The starting design is a 63-residue minibinder with three helices, set against a bacterial protein-tyrosine-phosphatase. The structures and binding outcomes described here all come from computation, and none has been measured.

Target sequence: MEKIVFVCLGNICRSPMAEFVMKDLVEKAGNESNFLIESRATSSWEHGNPIHSGTQTKLKEQKIAFDLQKGSQKISSEDFYEFDKIIAMDESNLENLRKMAPEGTSQKIAMLLEQGVPDPWFTGDFQETYQLVKTGCQRLLDEIV

Starting design: QTRKENFAELHAEYLDKGGDMSDAEFKEFLRETLKRDAGFTDIDLTDEFVDRAVKMYEEWAAQ

The predicted pose of the binder on its target:
Amino acid sequence: MEKIVFVCLGNICRSPMAEFVMKDLVEKAGNESNFLIESRATSSWEHGNPIHSGTQTKLKEQKIAFDLQKGSQKISSEDFYEFDKIIAMDESNLENLRKMAPEGTSQKIAMLLEQGVPDPWFTGDFQETYQLVKTGCQRLLDEIV
Amino acid sequence: QTRKENFAELHAEYLDKGGDMSDAEFKEFLRETLKRDAGFTDIDLTDEFVDRAVKMYEEWAAQ
């Protein structure tokens, strides 16, 4: 069982997109039972708020199933121990995760893509976010299997 | 804690401090509050983000 958590600032745009894109990729590869895939925020900014409508629209367009009832959740100390991989969407997420990480867990933290995934909260470009997320998730899956 | 609950706490603190900050003083107050209470860092808190957050606060406060 490989346990993966995707993390962005608010857990409404990028990291929920990565969560459900990765779930779809592992299901289509016949590997769903070998993975636990979740997402979290570095901040409490959006706590309890649903997946952003832009992310929901993109997932629907791509025919990717998602949990409409998912709410934004800040990463916990327990999450650092539970997950095998903690995947940051950008450099600020990476920096925050390293500050939060309990002793012995920071080696689990990596970027999804070297250049990062721009925040569509600012760019408005959910298509760009989807393309980058899918590329990063496919590479991650290829590295594991 | 939700963004609206964070705005309510921020607003209460603002009023406790006199409620008379300049625009620049309020932006700095918002930056420090988000770092303290919501887990933000300076790299998160660009001028663009802070300007948008101020507008969101103002919309919340106008209701």

The binder gathers around W45, a tryptophan in a target loop, touching it with R3 and F7 from helix 1, L34 from helix 2, and F49, A53 and M56 from helix 3. Helix 3 also lies against the target's W121 and F122. Between helices 2 and 3, a binder loop carrying F40, T41, I43 and D44 runs past the target's L9 and the helix bearing S92 and N96.

Each round mutates the template, meaning the best design so far, and is judged against it. Mutations are always in the binder.

Round 1. What does I43H do to the binder loop, where the isoleucine rests against the target's S92?

Result: Predicted binding is essentially unchanged, and the template stays. The histidine packs against the target's S92 and E95 and hydrogen bonds to both. These bonds may only repay the cost of drawing polar groups away from water.

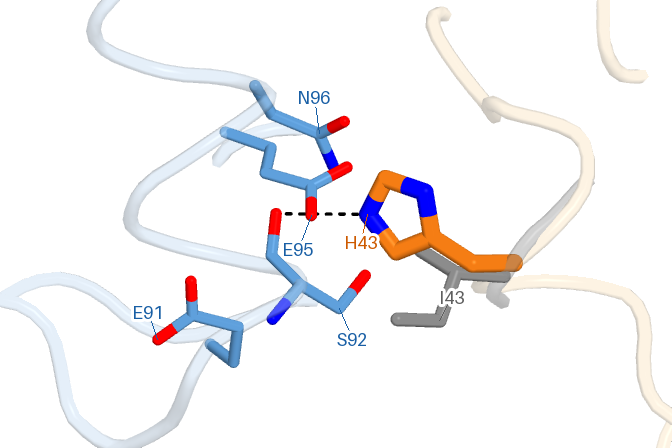
I43H near target residues E91, S92, E95 and N96, with the old side chain in gray, the new one in orange and the target's residues in blue. The close-ups each come from a single predicted structure, whose polar contacts are dashed; the text follows the consensus of the predictions, so the two can differ.

Round 2. R52 in helix 3 lies on the target's W121 and hydrogen bonds to its backbone. How does R52L compare?

Result: The variant is predicted to bind more weakly and is set aside. It has no reliable modelled position on the target. Leucine is shorter and has no side-chain donor, so the loss of arginine's reach and hydrogen bond is a likely cause.

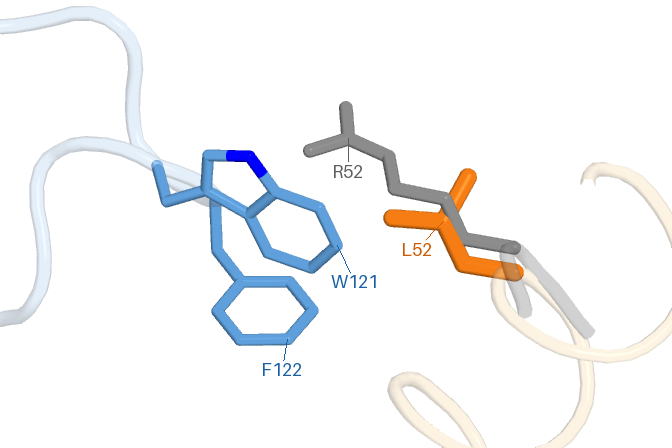
R52L beside the target's W121 and F122.

Round 3. N6 in helix 1 only grazes the target's S44. What follows from N6V?

Result: Predicted binding stays about level, so the mutation is not kept. The valine packs against the target's W45, and the backbone of binder Q1 gains a hydrogen bond to target S44. However, binder F49 and M56 lose touch with W45, which suggests that one contact is traded for others.

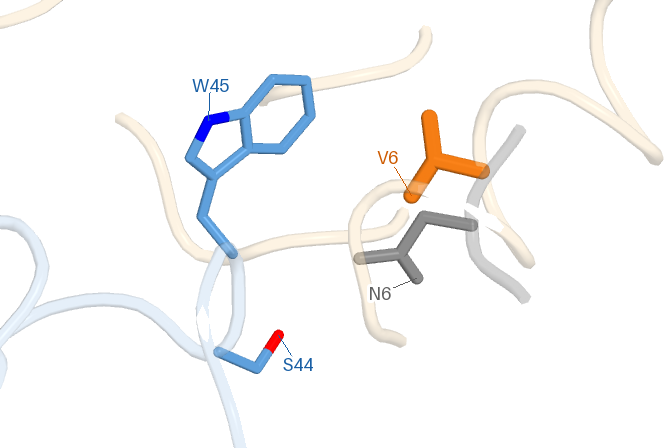
N6V with the target's S44 and W45.

Round 4. Near the binder's N-terminus, T2 makes only glancing contact with the target's W45 and H47. What is the effect of T2N?

Result: T2N is predicted to improve binding and enters the template. The asparagine packs against H47, and the backbone of binder Q1 picks up a hydrogen bond to target S44. Asparagine is unbranched near the backbone, unlike threonine, and may let the terminus settle closer to this polar loop.

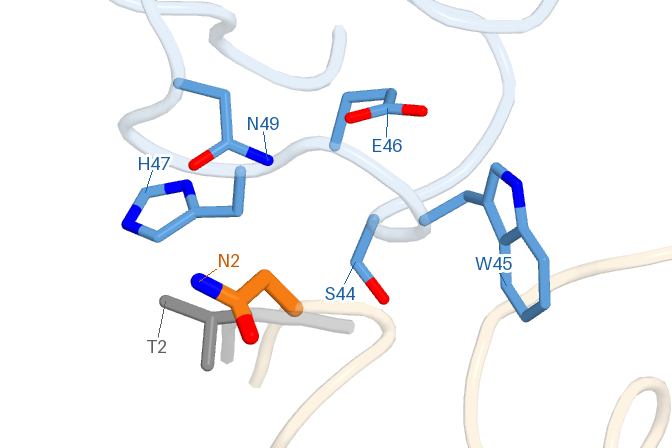
T2N alongside the target's S44, W45, E46, H47 and N49.

Round 5. A38 in helix 2 forms a backbone-to-backbone hydrogen bond with the target's S44. What happens with A38L?

Result: Predicted binding is reduced, and alanine stays. No dependable bound arrangement emerges. A bond between backbones requires the chains to come close, and leucine's bulk may hold them apart.

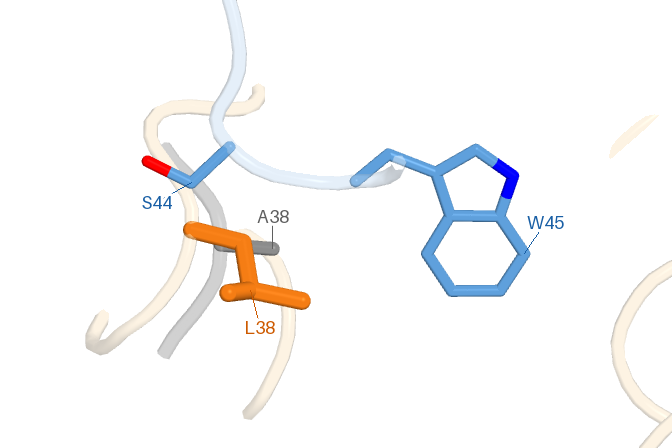
A38L next to the target's S44 and W45.

Round 6. The binder's first residue, Q1, hydrogen bonds through its backbone to the target's S44. Does Q1A make a difference?

Result: There is little change in predicted binding, and the template is retained. Alanine makes the same backbone bond, so the glutamine side chain appears to contribute little.

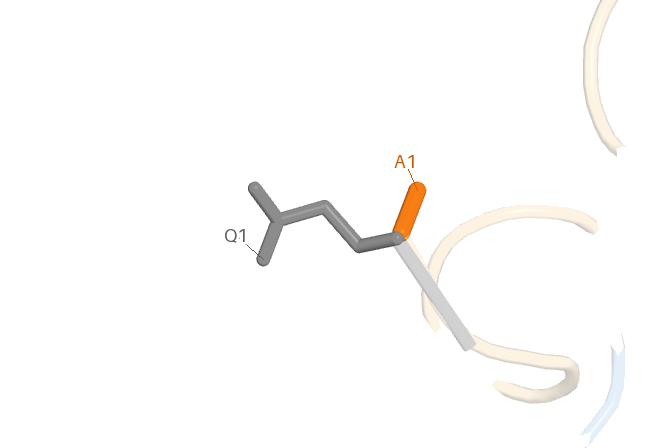
Q1A, with no target residue near enough to be drawn.

Round 7. In the current template, M56 of helix 3 sits against the target's W121. How does M56Y fare?

Result: The tyrosine variant is predicted to bind more weakly and is dropped. It still packs against W121 and even adds a hydrogen bond to it, so the contacts do not explain the decline. Possibly a flexible methionine adapts to this space better than a rigid ring does.

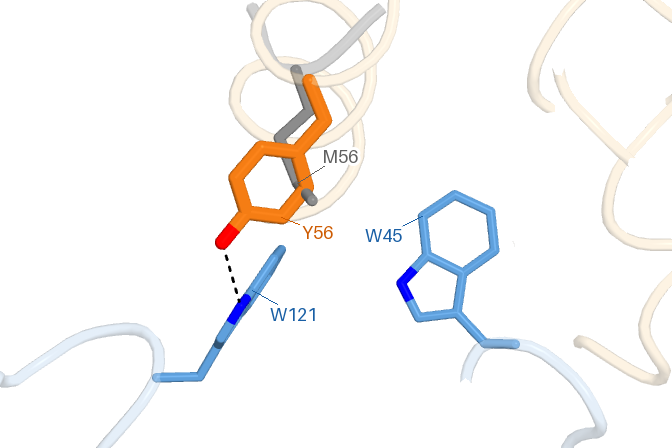
M56Y with the target's W45 and W121.

Round 8. F40, in the binder loop, nestles against the target's L9, S43 and W45. What comes of F40H?

Result: Predicted binding is sharply reduced, and the mutation is rejected. The binder can no longer be placed with confidence. Histidine keeps a flat ring but brings polar nitrogens, which probably suit a spot lined by leucine and tryptophan poorly.

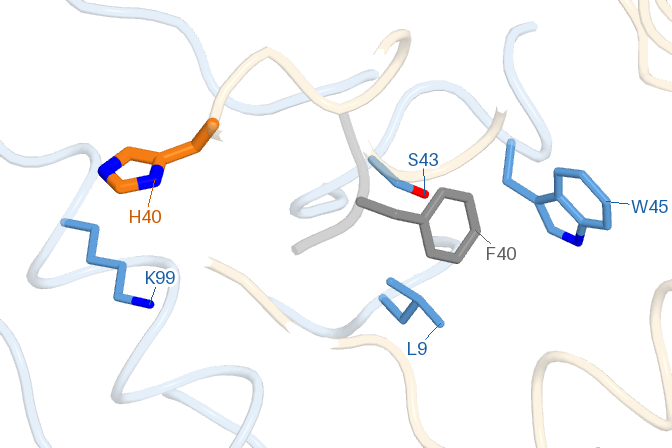
F40H, with the variant laid onto the earlier design's pose, among the target's L9, S43, W45 and K99.

Round 9. The binder loop's D44 touches the target's L9 and hydrogen bonds to its N96. What does reversing the charge with D44K do?

Result: D44K is predicted to impair binding severely and is not adopted. The model finds no convincing placement. Lysine cannot accept a hydrogen bond as aspartate does, and it is much longer, so shape may matter here as well as charge.

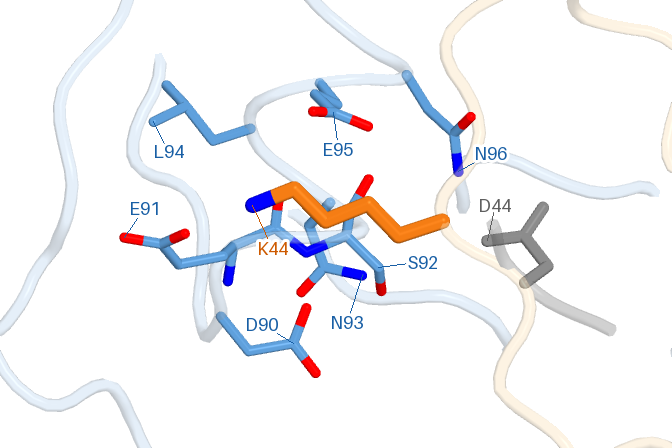
D44K, with the variant laid onto the earlier design's pose, beside the target stretch from D90 to N96.

Round 10. Binder A38 bonds to the backbone of target S44, while binder F40 contacts the target's L9, S43 and W45. What if A38G and F40A are made together?

Result: The pair is predicted to bind far more weakly, leaving the template as it is. How the variant would sit is uncertain. Alanine at 40 removes most of a hydrophobic side chain, and glycine at 38 may loosen the end of helix 2, but their effects cannot be separated.

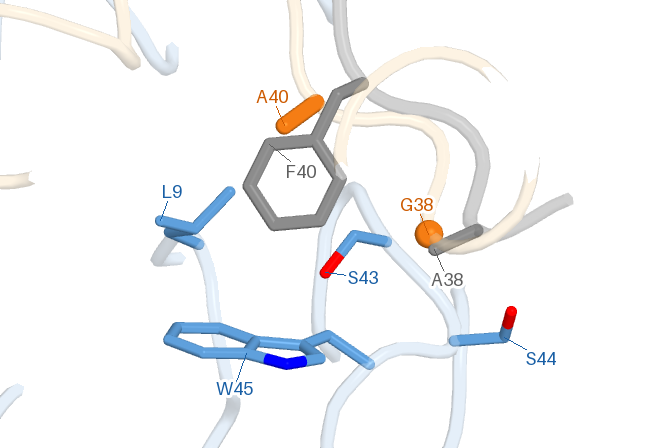
A38G and F40A with the target's L9, S43, S44 and W45.

Round 11. The binder's N2 leans on the target's H47. What changes with N2F?

Result: Predicted binding is reduced, so asparagine remains. The phenylalanine packs against target W45 in place of H47, and the binder loses the backbone hydrogen bonds from Q1 to target S44 and from R3 to W45. The ring seems to draw the terminus into a less favorable position.

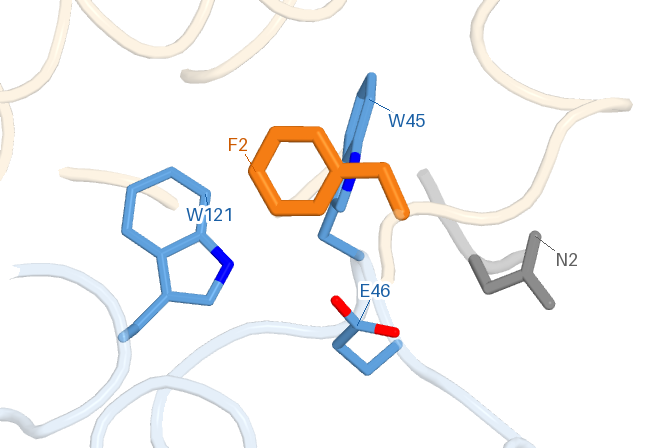
N2F, with the old binder laid onto the new pose, near the target's W45, E46 and W121.

Round 12. Binder F40 meets the target's L9, S43 and W45, and E48 in helix 3 meets its F122. How do F40L and E48K perform together?

Result: This variant is predicted to bind much more tightly and becomes the template. Both new residues keep their predecessors' partners, while the backbone bonds from binder Q1 and R3 disappear, so the contacts do not account for the gain. Leucine may fit the hydrophobic spot more comfortably, and lysine can lay its long carbon chain against F122. Neither mutation is tested alone, so neither can take the credit.

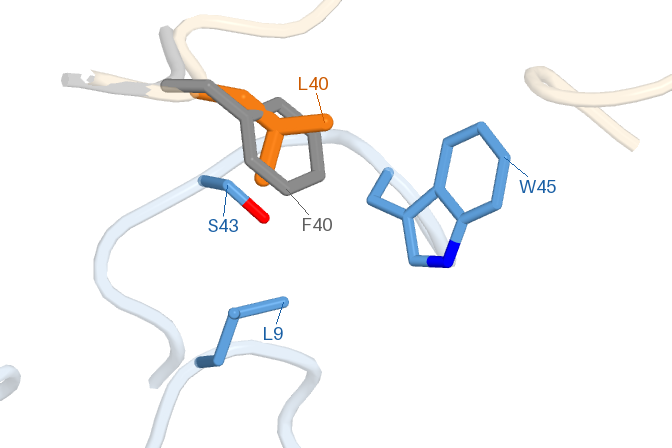
F40L, one of the two mutations, with the target's L9, S43 and W45.

Round 13. R3 in helix 1 packs against the target's W45 and forms a salt bridge with its E46. What is the outcome of R3F?

Result: Predicted binding is improved, and R3F joins the template. The phenylalanine packs against W45 and E46, and the backbone hydrogen bond to W45 returns. Next door, binder N2 gains contact with target E46 and a hydrogen bond to the backbone of H47. A better seated terminus apparently outweighs the salt bridge, an interaction that is often worth little when exposed to water.

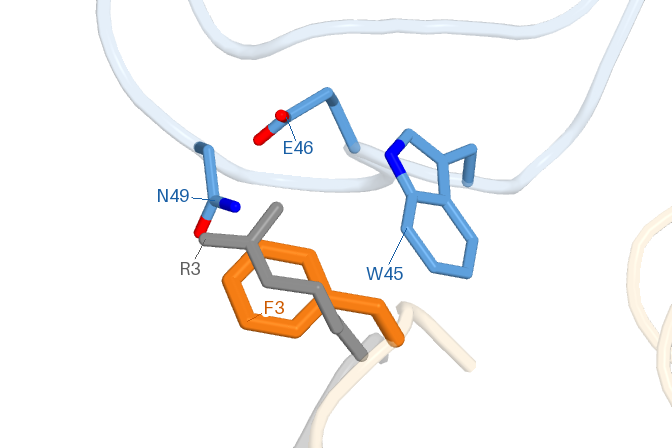
R3F beside the target's W45, E46 and N49.

Round 14. In helix 3, K48 touches the target's F122, and M56 now touches both its W45 and W121. What do K48W and M56N do in combination?

Result: Together they are predicted to impair binding greatly, and both are discarded. No trustworthy pose is found. Tryptophan may crowd F122, and a short, polar asparagine may be a poor filler between two aromatic rings. Either or both could be responsible.

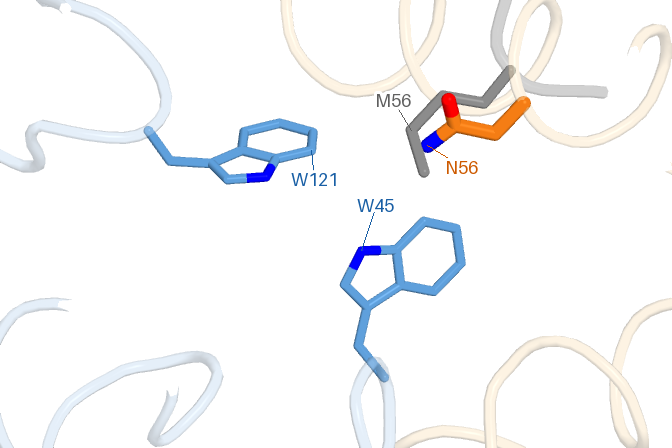
M56N, one of the two mutations, with the target's W45 and W121.

Round 15. By now binder N2 packs against the target's E46 and H47 and hydrogen bonds to its N49 and the backbone of H47. How does N2Y compare?

Result: The variant is predicted to bind much more weakly and is not kept. The tyrosine merely brushes E46 and N49. Binder F3 also loses its backbone bond to target W45, and binder F7 and A53 come away from that tryptophan. As with phenylalanine, a large ring here seems to displace the terminus.

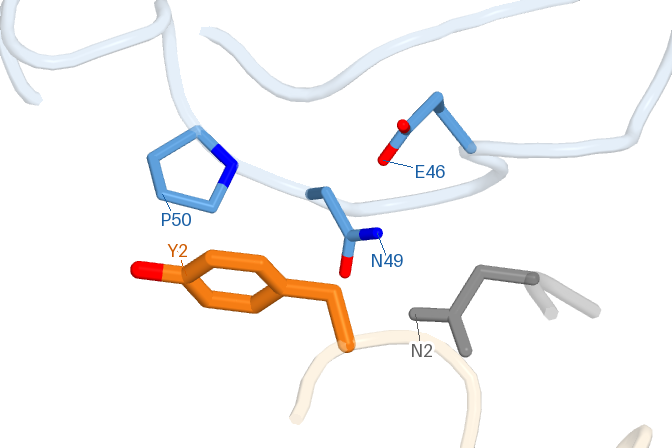
N2Y, with the old binder laid onto the new pose, near the target's E46, N49 and P50.

Round 16. The binder's I43 now rests on the target's S92 and E95. What does I43E bring?

Result: Predicted binding falls steeply, and isoleucine stays. The glutamate forms a salt bridge with target K99, and binder D44 gains a hydrogen bond to S92, but the new negative charge sits close to E95. Repulsion plausibly outweighs the gains, which fits with histidine being tolerated here in an earlier template.

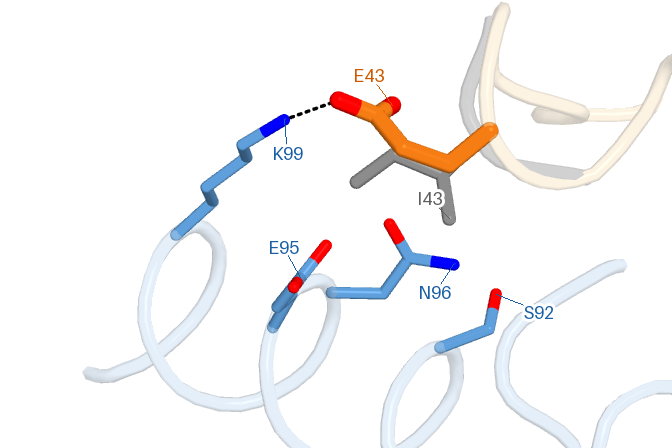
I43E among the target's S92, E95, N96 and K99.

Round 17. F49 in helix 3 reaches the target's L9, W45, W121 and F122. What happens with F49L?

Result: F49L is predicted to impair binding markedly and is rejected. Leucine keeps W45 and F122 but misses L9 and W121. Elsewhere, binder F3, F7 and L40 lose contact with target E46, W45 and S43, respectively. The full ring is probably needed to span this hydrophobic cluster and keep the surrounding residues in place.

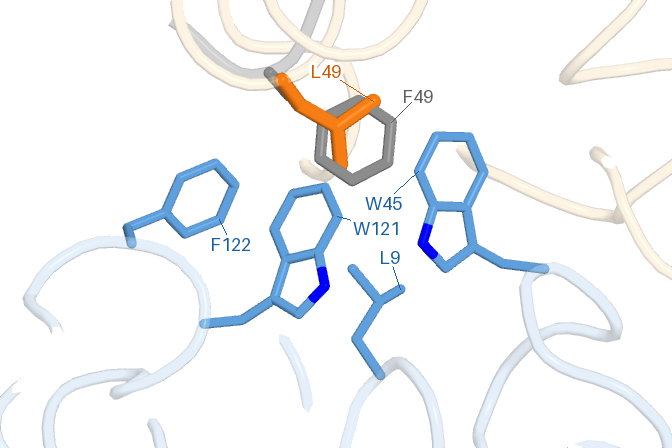
F49L with the target's L9, W45, W121 and F122.

Round 18. G39, in the loop just after helix 2, only skims the target's T42, S43 and K74. What is the effect of G39A?

Result: Predicted binding is greatly reduced, so glycine is retained. The variant's placement is unreliable, and such faint original contacts hardly explain why. Glycine can adopt backbone angles that are costly for alanine, and the turn may depend on them. Alternatively, there may be no room for a methyl group.

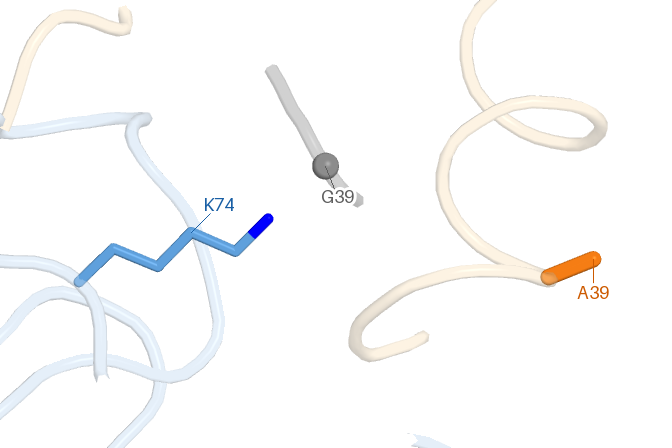
G39A, with the variant laid onto the earlier design's pose, near the target's K74.

The best design overall is the template from round 13, carrying T2N, R3F, F40L and E48K. It is predicted to bind much more tightly than the starting design, and its interface is modelled with confidence.

Final design: QNFKENFAELHAEYLDKGGDMSDAEFKEFLRETLKRDAGLTDIDLTDKFVDRAVKMYEEWAAQ

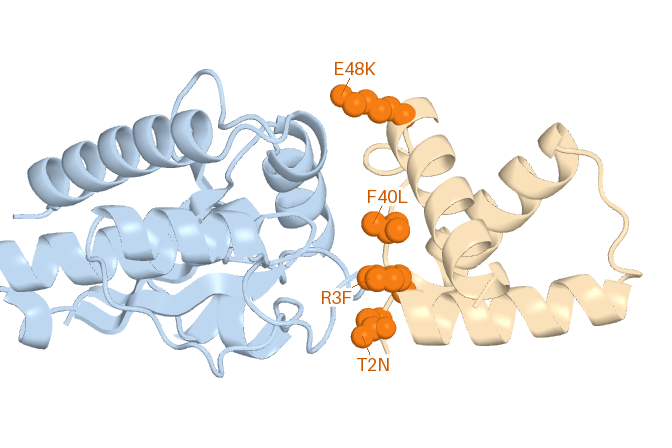
The whole final complex, with the target in pale blue, the binder in pale orange and the side chains that differ from the start as orange spheres.

For this target, the predictions favor a hydrophobic cradle around W45 that extends to L9, W121 and F122. The binder supplies it with phenylalanines at 3 and 49, leucine at 40 and a flexible methionine at 56, supported by F7, L34 and A53, which are not varied here. Along helix 3, arginine at 52 offers a hydrogen bond to the backbone of target W121, and lysine at 48 is favored in company with leucine at 40.

At the edges, the predictions favor compact residues in the binder: asparagine at 2 against the target's E46, H47 and N49, alanine at 38 for a close approach to its S44, glycine at 39, and aspartate at 44 facing its N96. Binder positions 1 and 6 tolerate the substitutions tried.

They argue against large rings at binder positions 2 and 56, added bulk at 38 or 39, a polar ring at 40, a negative charge at 43 beside the target's E95, lysine at 44, and leucine at 49 or 52. A new hydrogen bond or salt bridge does not by itself improve predicted binding, and the fit around the target's aromatic residues appears to matter more.